Editing an antibody Fv against a halobacterial winged helix-turn-helix protein

The starting design is an antibody Fv that lies across helices and loops of its target, a winged helix-turn-helix domain-containing protein from Halobacteria.

Target: MSSTKDSPNTEDSGAYAEDSALTQLLGNGPKVSIIAAFLADPDPEFDYNVTEIADLAGVSRNTVYRHLDDLVDIGVIQKTRESGGSPRYKLNEDNAAAKRMAQLEWDLIDVLYEEE

Starting design: VH: QVQLQQSDAELVKPGASVKISCKASGYTLKSLYIHWVKQKPEQGLEWIGYIRVYDGGTKYNEKFKGKATLTADKSSSTAYMQLNSLTSEDSAVYFCKMHNSKYWGQGTTLTVSS VL: DIVMTQSQKFMSTSLGNRVSVTCKASQNVYFGLAWFQQKPGQSPKTLIYSTDFRASGVPDRFTGSGSGTDFTLTINNVQSEDLAEYFCQQYGKFPQTFGGGTKLEIK

Structure prediction before any mutation:
């Protein structure tokens, strides 16, 4: 969530993915936190550079670089463009695993909060 | 039990402003996005925008920029929508909805009457 | 904006029948498609999300299918409590948009 958001609030948004349904199940590993950040965004076509991913996922830029290639190779995340020499990435909406991860996030919220 | 509780129905005059609330109780994660939806019988459902409750980040349907302002209080997990410069076209039922889940608020009926 | 078209505004059926509600998107919305049920005076109830995944607590006689631009909600063995209006919603592209609704009547 970059400074391009409509909100005037300057509070740090960089750790919200650390406390999501997906990370509650799988822990706060770097790949999980990166995936959780992309799954949480209600606008799946919005793309992010590495700095924005790091902020959303609550990890360092170096950590994003170490793991992002794997996520792109598997196809859950896709590279969309390069802007000023900086690559940008979004959730791959054509990928079956991305679809299943989105379904899982929804189910986890149901499981965590469903009445017995 | 997660529940989205919206504020009571409002009857207001044209030109006024109103602020509708949506409190998320029973939800414990920081990853909380609240969507707002307008429903009129003749025009169906329209998505207004969302707010990320824990840092105030927002995104709006362009149609509602200037009409709606979304805010939140993270300490109470409450989202707010302010509607400005009300006209009869703003008379509708307004719903809040938790992202990535089945949870909807009960709706708040707004009647703008001259 | 993506236009979501539900061409059937009204449908009538009998108890026990199968009915299909259709929804067409003006552009590819990928898997970001949901179906809602709404009864008069109530909030929408989520039936299906991600095109074909049934929300918890929804009877298995409700199924979603389709891809890309053409989507279907199928209700098997229609029950009296299925009297409602059904809406599709796409969330695969910005801004999110809804279909105009299909009212199901039971003879």
């Amino acid at each position: 969530m970059s400074s391009t958001k409509d909100s005037p609030n300057t509070e740090d948004s960089g750790a919200y993915a650390e406390d999501s349904a997906l990370t509650q199940l799988l822990g706060n590993g770097p790949k999980v936190s990166i995936i959780a950040a992309f799954l949480a965004d209600p606008d799946p076509e919005f793309d992010y550079n590495v700095t924005e991913i790091a902020d959303l996922a609550g990890v360092s830029r170096n950590t994003v670089y170490r793991h992002l290639d794997d996520l792109v190779d598997i196809g859950v995340i896709q590279k969309t463009r390069e802007s000023g020499g900086s690559p940008r990435y979004k959730l791959n909406e054509d990928n079956a695993a991305a679809k299943r991860m989105a379904q899982l996030e929804w189910d986890l919220i149901d499981v965590l909060y469903e009445e017995e | 039990q997660v529940q989205l509780q919206q504020s009571d129905a409002e009857l207001v005059k044209p030109g006024a402003s109103v602020k509708i609330s949506c409190k998320a109780s029973g939800y414990t994660l920081k990853s909380l996005y609240i969507h707002w939806v307008k429903q009129k019988p003749e025009q169906g459902l329209e998505w207004i925008g969302y707010i990320r409750v824990y840092d105030g980040g927002t995104k709006y349907n362009e149609k509602f920029k200037g009409k709606a302002t979304l805010t939140a209080d993270k300490s109470s997990s409450t989202a707010y929508m302010q509607l400005n410069s009300l006209t009869s076209e703003d008379s509708a039922v307004y719903f809040c909805k938790m992202h990535n889940s089945k949870y909807w608020g009960q709706g708040t009926t707004l009647t703008v009457s001259s | 904006d993506i236009v979501m078209t539900q061409s059937q505004k009204f449908m009538s059926t009998s108890l026990g029948n199968r009915v299909s509600v259709t929804c067409k998107a003006s552009q590819n919305v990928y898997f970001g498609l949901a179906w809602f049920q709404q009864k008069p005076g109530q909030s929408p109830k989520t039936l299906i999300y991600s095109t074909d995944f049934r929300a918890s607590g929804v009877p298995d006689r409700f199924t979603g299918s389709g891809s890309g631009t053409d989507f279907t909600l199928t209700i098997n063995n229609v029950q009296s409590e299925d009297l409602a209006e059904y809406f599709c919603q796409q969330y695969g592209k910005f801004p999110q948009t809804f279909g105009g609704g299909t009212k199901l009547e039971i003879k």

Binder residues carry a VH or VL label, and unlabelled residues belong to the target. Numbering runs sequentially along each chain rather than by an antibody scheme. VH reaches Y16, D19 and Y113 and gathers several rings around P42. VL lies along the helix from A98 to D110 and also meets the acidic loop residues D43, E45 and E93. All structures and effects on binding are computed predictions, not measurements. Each variant is built on the best design so far, called the reference, and compared with it.

1. VH K30→Y replaces a CDR-H1 lysine that rests against D19 and forms backbone hydrogen bonds with it. The predicted summary: a large setback. The variant cannot be placed reliably on the target. A bulky, neutral ring may suit this acidic loop less well than a flexible, positive chain.

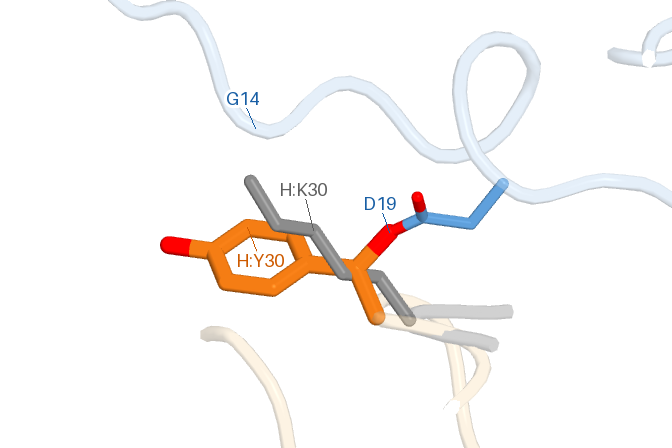
VH K30→Y near G14 and D19, with the old side chain gray, the new one orange and target residues blue. Dashes in these pictures mark polar contacts in a single prediction; the text goes by what most predictions agree on, which may be fewer bonds.

2. VL F94→L changes a CDR-L3 ring lying against D43. Swap in leucine and the Fv is predicted to bind more strongly, making this the reference. Leucine keeps the D43 contact, while VH Y50 loses its hydrogen bond to D41. These contacts do not explain the gain.

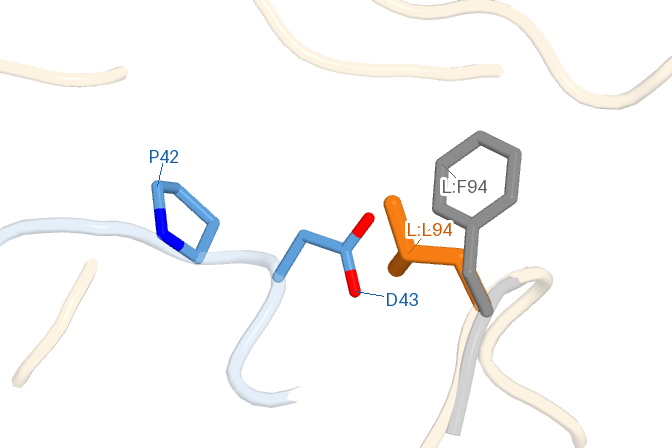
VL F94→L beside P42 and D43.

3. VL F31→Y adds a hydroxyl to a CDR-L1 ring nestled among E93, A98, K99 and A102. With this edit, the complex is expected to form far less readily. Tyrosine retains only K99, and the salt bridge from VL D52 to K99 disappears. The site probably has little room for a polar tip.

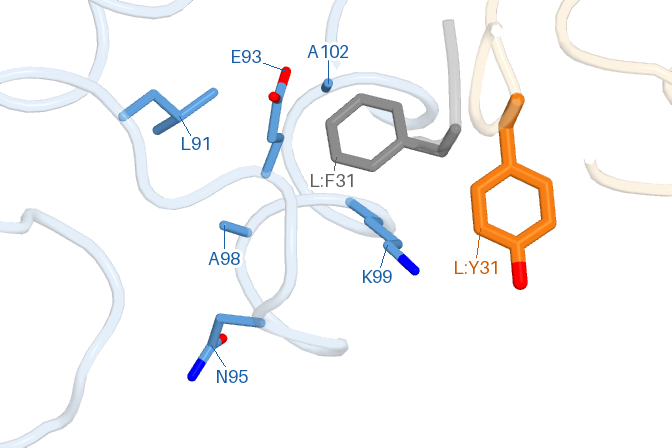
VL F31→Y among E93, A98, K99 and A102.

4. VH S101→R and VL Y91→N alter both third CDRs, where the serine grazes W106 and I109 and the tyrosine grazes P42 and P44. In summary, the prediction is a major setback. No dependable binding arrangement emerges. Crowding by arginine or loss of the ring could be responsible, but neither edit is isolated.

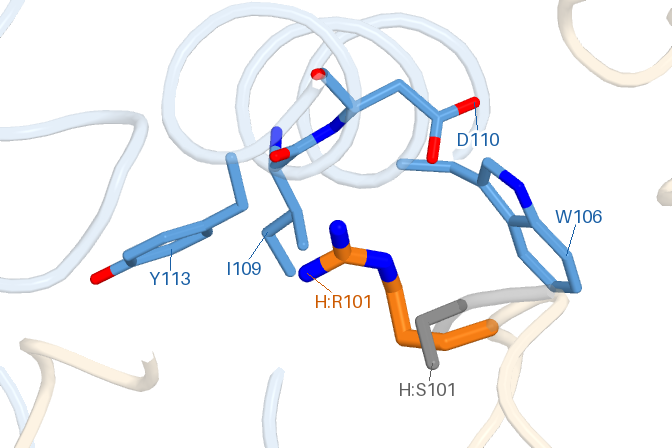
VH S101→R laid onto the earlier design's pose, near W106, I109, D110 and Y113.

5. VL G32→S adds a side chain at a CDR-L1 position with no lasting target contact. Put serine here and the modelled binding ends up weaker. Serine also stays off the target. Some hydrogen bonds appear elsewhere, but VL F31 loses E93 and VH N100 loses the L39 backbone, suggesting an indirect effect through loop shape.

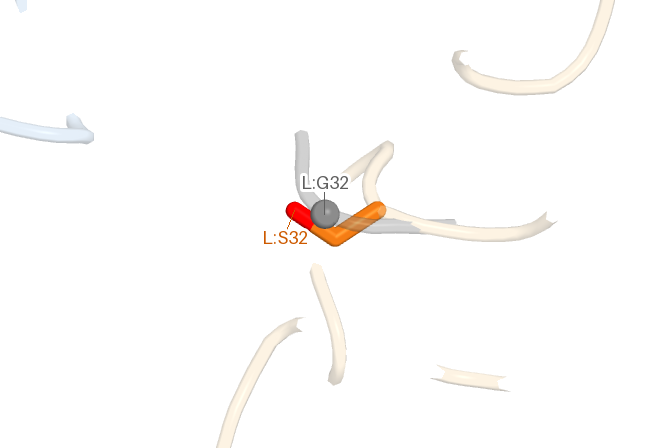
VL G32→S, with no target residue close enough to draw.

6. VL F31→V shrinks the side chain that meets E93, A98, K99 and A102. If the binder takes this edit, its complex is predicted to form less readily. Valine makes no consistent contact, and the VL D52 salt bridge again breaks. It is nonpolar but apparently too short to reach the helix.

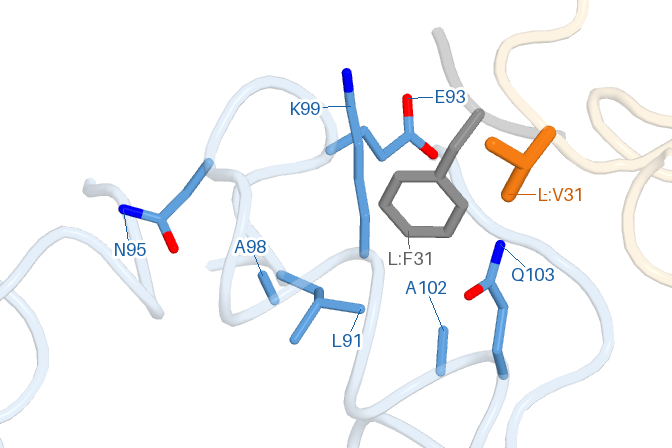
VL F31→V with E93, A98, K99 and A102.

7. VL G92→S changes a CDR-L3 glycine that only brushes P44, E45 and E93. The computed summary: an improvement, carried forward as the reference. Serine hydrogen-bonds to E93, and VH K59 gains packing against D43. A small hydroxyl donor probably suits the nearby carboxylate without crowding it.

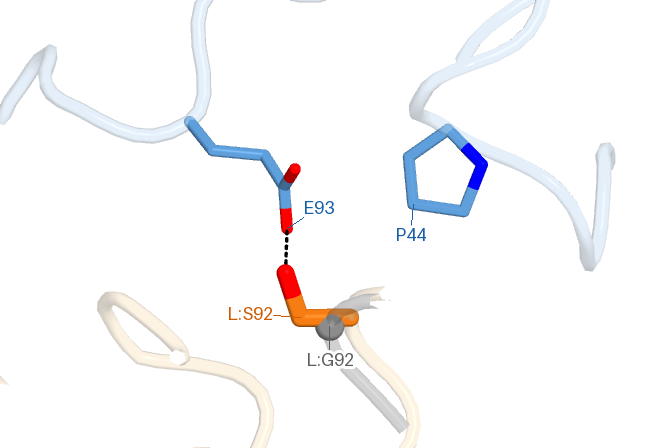
VL G92→S beside P44 and E93.

8. VH H99→M replaces a CDR-H3 ring resting on P42. Swap in methionine and predicted binding becomes much weaker. The Fv has no reliable placement, so its new contacts are unknown. Proline packs well against flat rings, a surface that flexible methionine may fail to replace.

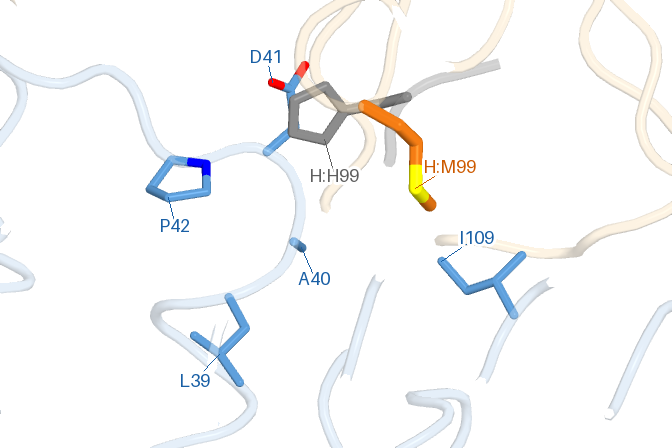
VH H99→M near L39, P42 and I109.

9. VH Y33→F removes the hydroxyl from a ring touching A40 and P42, while VH G57→D adds an acid at a CDR-H2 position without steady contact. With both edits, the complex is expected to form more readily, and this becomes the reference. Phenylalanine keeps both contacts and adds Y16, to which the aspartate hydrogen-bonds. VH Y27 gains Q24 and L112, while VH T28 loses its hydrogen bonds to Y113. Holding Y16 in two ways plausibly helps, though neither edit can be credited alone.

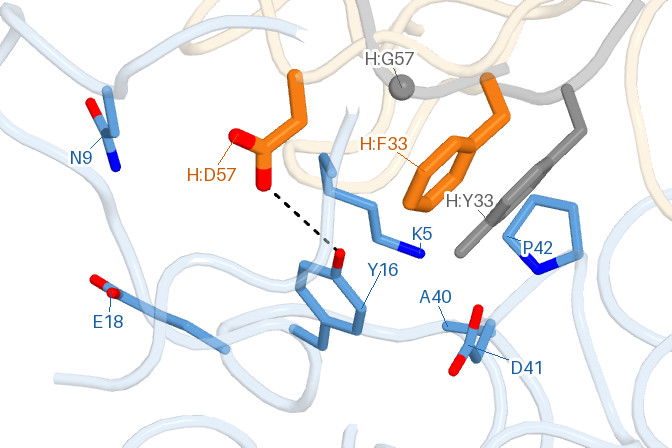
VH Y33→F and VH G57→D with Y16, A40 and P42.

10. VH H99→I puts a branched chain in place of the ring against P42. The summary here is a large predicted setback. Isoleucine meets I109 instead, and the Fv shifts, costing VH Y27 its Q24 and L112 contacts. As with methionine, nonpolar bulk seems a poor substitute for histidine's shape or polarity.

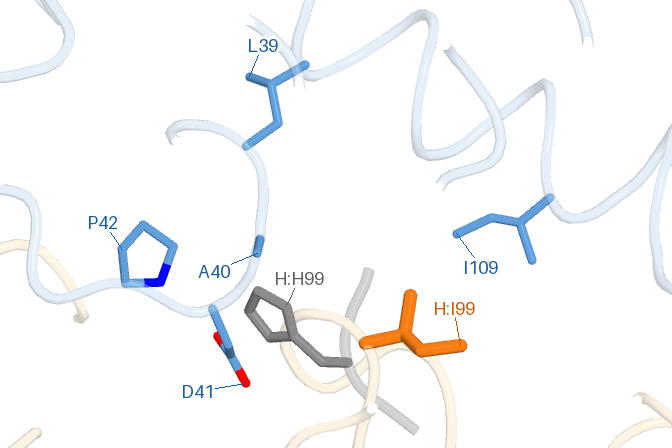
VH H99→I near L39, P42 and I109.

11. VH S101→V and VL S56→K replace serines in faint contact with the target, the first with W106 and I109, the second with D110. Make both swaps and the Fv is modelled as a far weaker binder. No trustworthy arrangement results. Both variants enlarging VH S101 fare badly, hinting at limited room, but each carries a second edit.

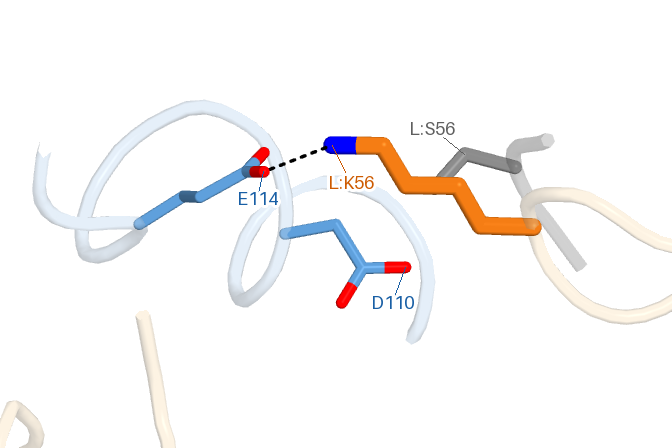
VL S56→K near D110 and E114.

12. VH R52→H comes with VL F31→L. The arginine lies against Y16 and hydrogen-bonds to the G14 and A15 backbone, and the phenylalanine touches E93, A98, K99 and A102. After these edits, the complex is predicted to form less readily. Histidine keeps only Y16 and leucine only K99. Shorter reach at either site could account for the decline.

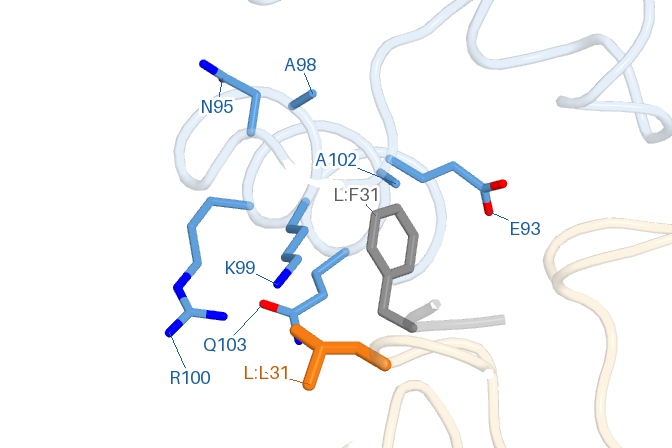
VL F31→L among E93, A98, K99 and A102.

13. VL F31→R brings a positive charge to the ring's place among E93, A98, K99 and A102. The predicted summary: a severe setback. Arginine merely skims K99, and the Fv moves on the target. Despite nearby E93, the two alanines and the lysine's hydrocarbon stem probably prefer a nonpolar partner.

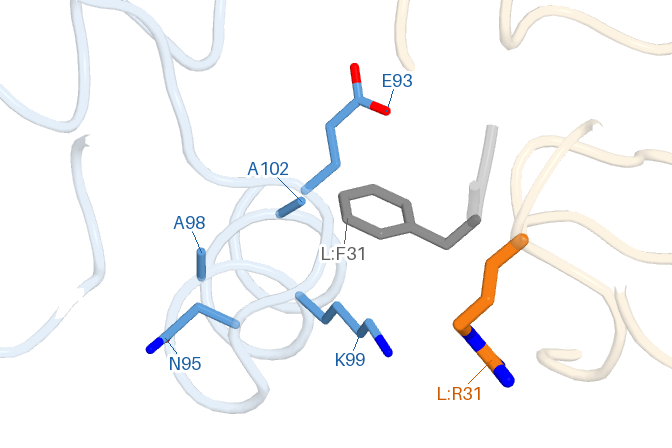
VL F31→R with E93, A98, K99 and A102.

14. VH Y50→G removes a CDR-H2 side chain that presses on P42 and hydrogen-bonds to K5. Swap in glycine and expected binding ends up much weaker. The complex cannot be modelled with confidence. Losing the ring likely leaves a gap beside P42 and may loosen the binder's own structure.

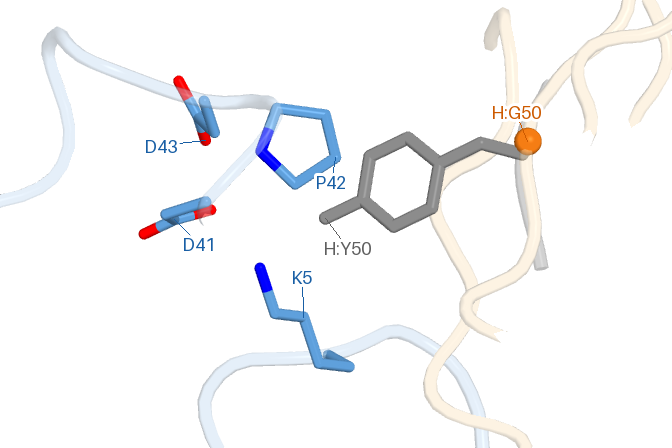
VH Y50→G laid onto the earlier design's pose, near K5, D41, P42 and D43.

15. VL S56→A takes the hydroxyl from a CDR-L2 serine that just reaches D110. With this edit, the complex is predicted to form about as readily, and the reference stays. Alanine makes no steady contact, suggesting that the hydroxyl contributes little.

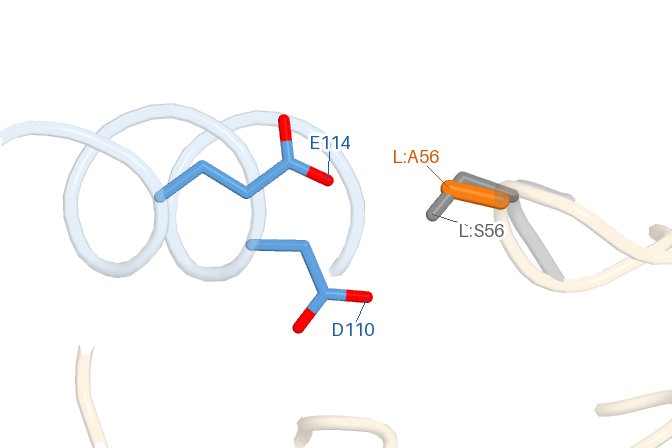
VL S56→A near D110 and E114.

16. VL D52→H replaces the CDR-L2 aspartate that forms a salt bridge with K99. In summary, a large computed setback. Histidine finds no lasting target partner, and VH Y27 loses Q24 and L112. A mostly neutral ring presumably cannot supply the negative charge that K99 favors.

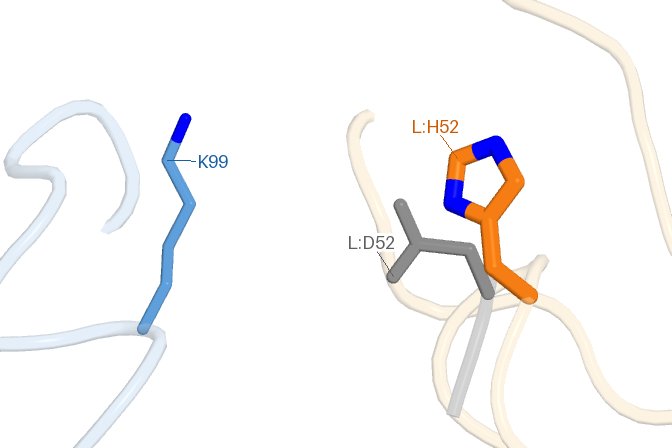
VL D52→H beside K99.

17. VH D55→G and VH H99→I replace an aspartate brushing N9 and D12 and the histidine on P42. Swap in both and predicted binding is weaker. Glycine holds no steady contact, while isoleucine again meets I109 and the Fv shifts. The drop is smaller than with VH H99→I alone, so glycine may partly compensate, though the contacts do not show how.

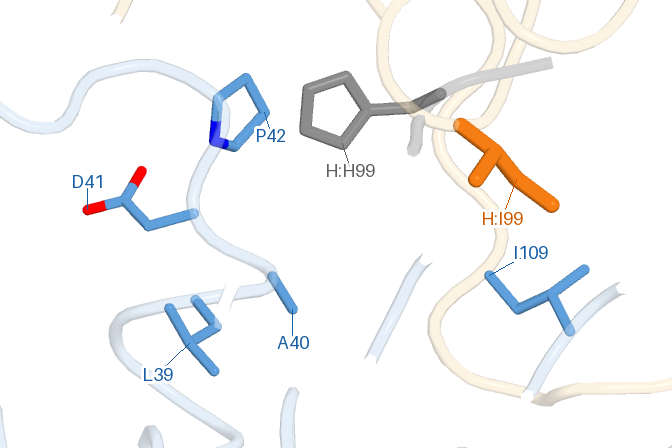
VH H99→I with L39, P42 and I109.

18. VH D55→Y puts a ring where the CDR-H2 aspartate lightly meets N9 and D12. If the binder takes this edit, its complex is expected to form about as readily, so the reference stands. Tyrosine lies against G14 and hydrogen-bonds to E18, but VH Y54 loses G14 and VH S31 loses its bond to the Y16 backbone. Gains and losses may cancel.

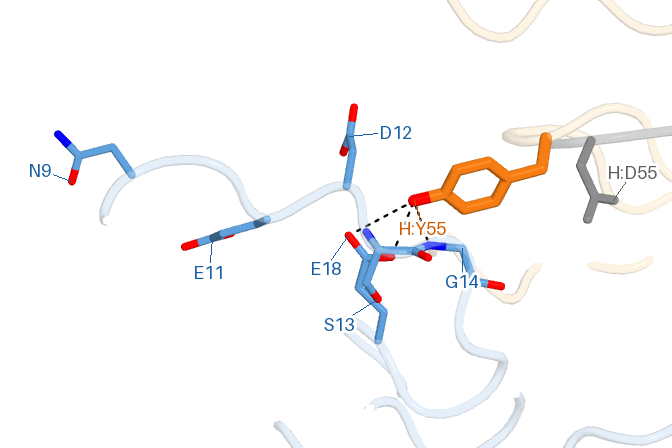
VH D55→Y near N9, D12, G14 and E18.

The best design overall is variant 9, which carries VL F94→L, VL G92→S, VH Y33→F and VH G57→D. Its interface is confidently modelled, and it is predicted to bind far better than the starting design.

Final design: VH: QVQLQQSDAELVKPGASVKISCKASGYTLKSLFIHWVKQKPEQGLEWIGYIRVYDGDTKYNEKFKGKATLTADKSSSTAYMQLNSLTSEDSAVYFCKMHNSKYWGQGTTLTVSS VL: DIVMTQSQKFMSTSLGNRVSVTCKASQNVYFGLAWFQQKPGQSPKTLIYSTDFRASGVPDRFTGSGSGTDFTLTINNVQSEDLAEYFCQQYSKLPQTFGGGTKLEIK

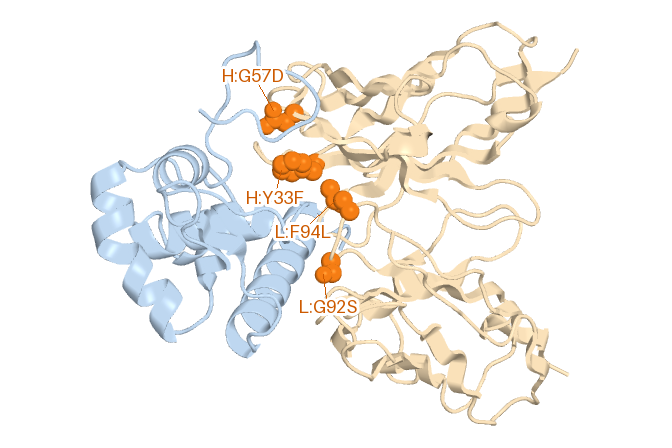
The final complex, with the target pale blue, the binder pale orange and side chains that differ from the start as orange spheres.

Against this target, the predictions favor rings around P42, supplied by VH F33, VH Y50 and VH H99. Along the helix, they favor an unsubstituted phenyl ring at VL 31 and an acid at VL 52 to pair with K99. They also reward a small hydrogen-bond donor at VL 92 facing E93, leucine at VL 94 beside D43, and the pairing of VH F33 with VH D57 at Y16. VH 55 tolerates tyrosine and VL 56 tolerates alanine, without gain. The predictions argue against shortening VL F31 or making it polar, removing the rings at VH 50 or VH 99, neutralizing VL D52, putting tyrosine at VH 30 or serine at VL 32 and, less certainly, enlarging VH S101.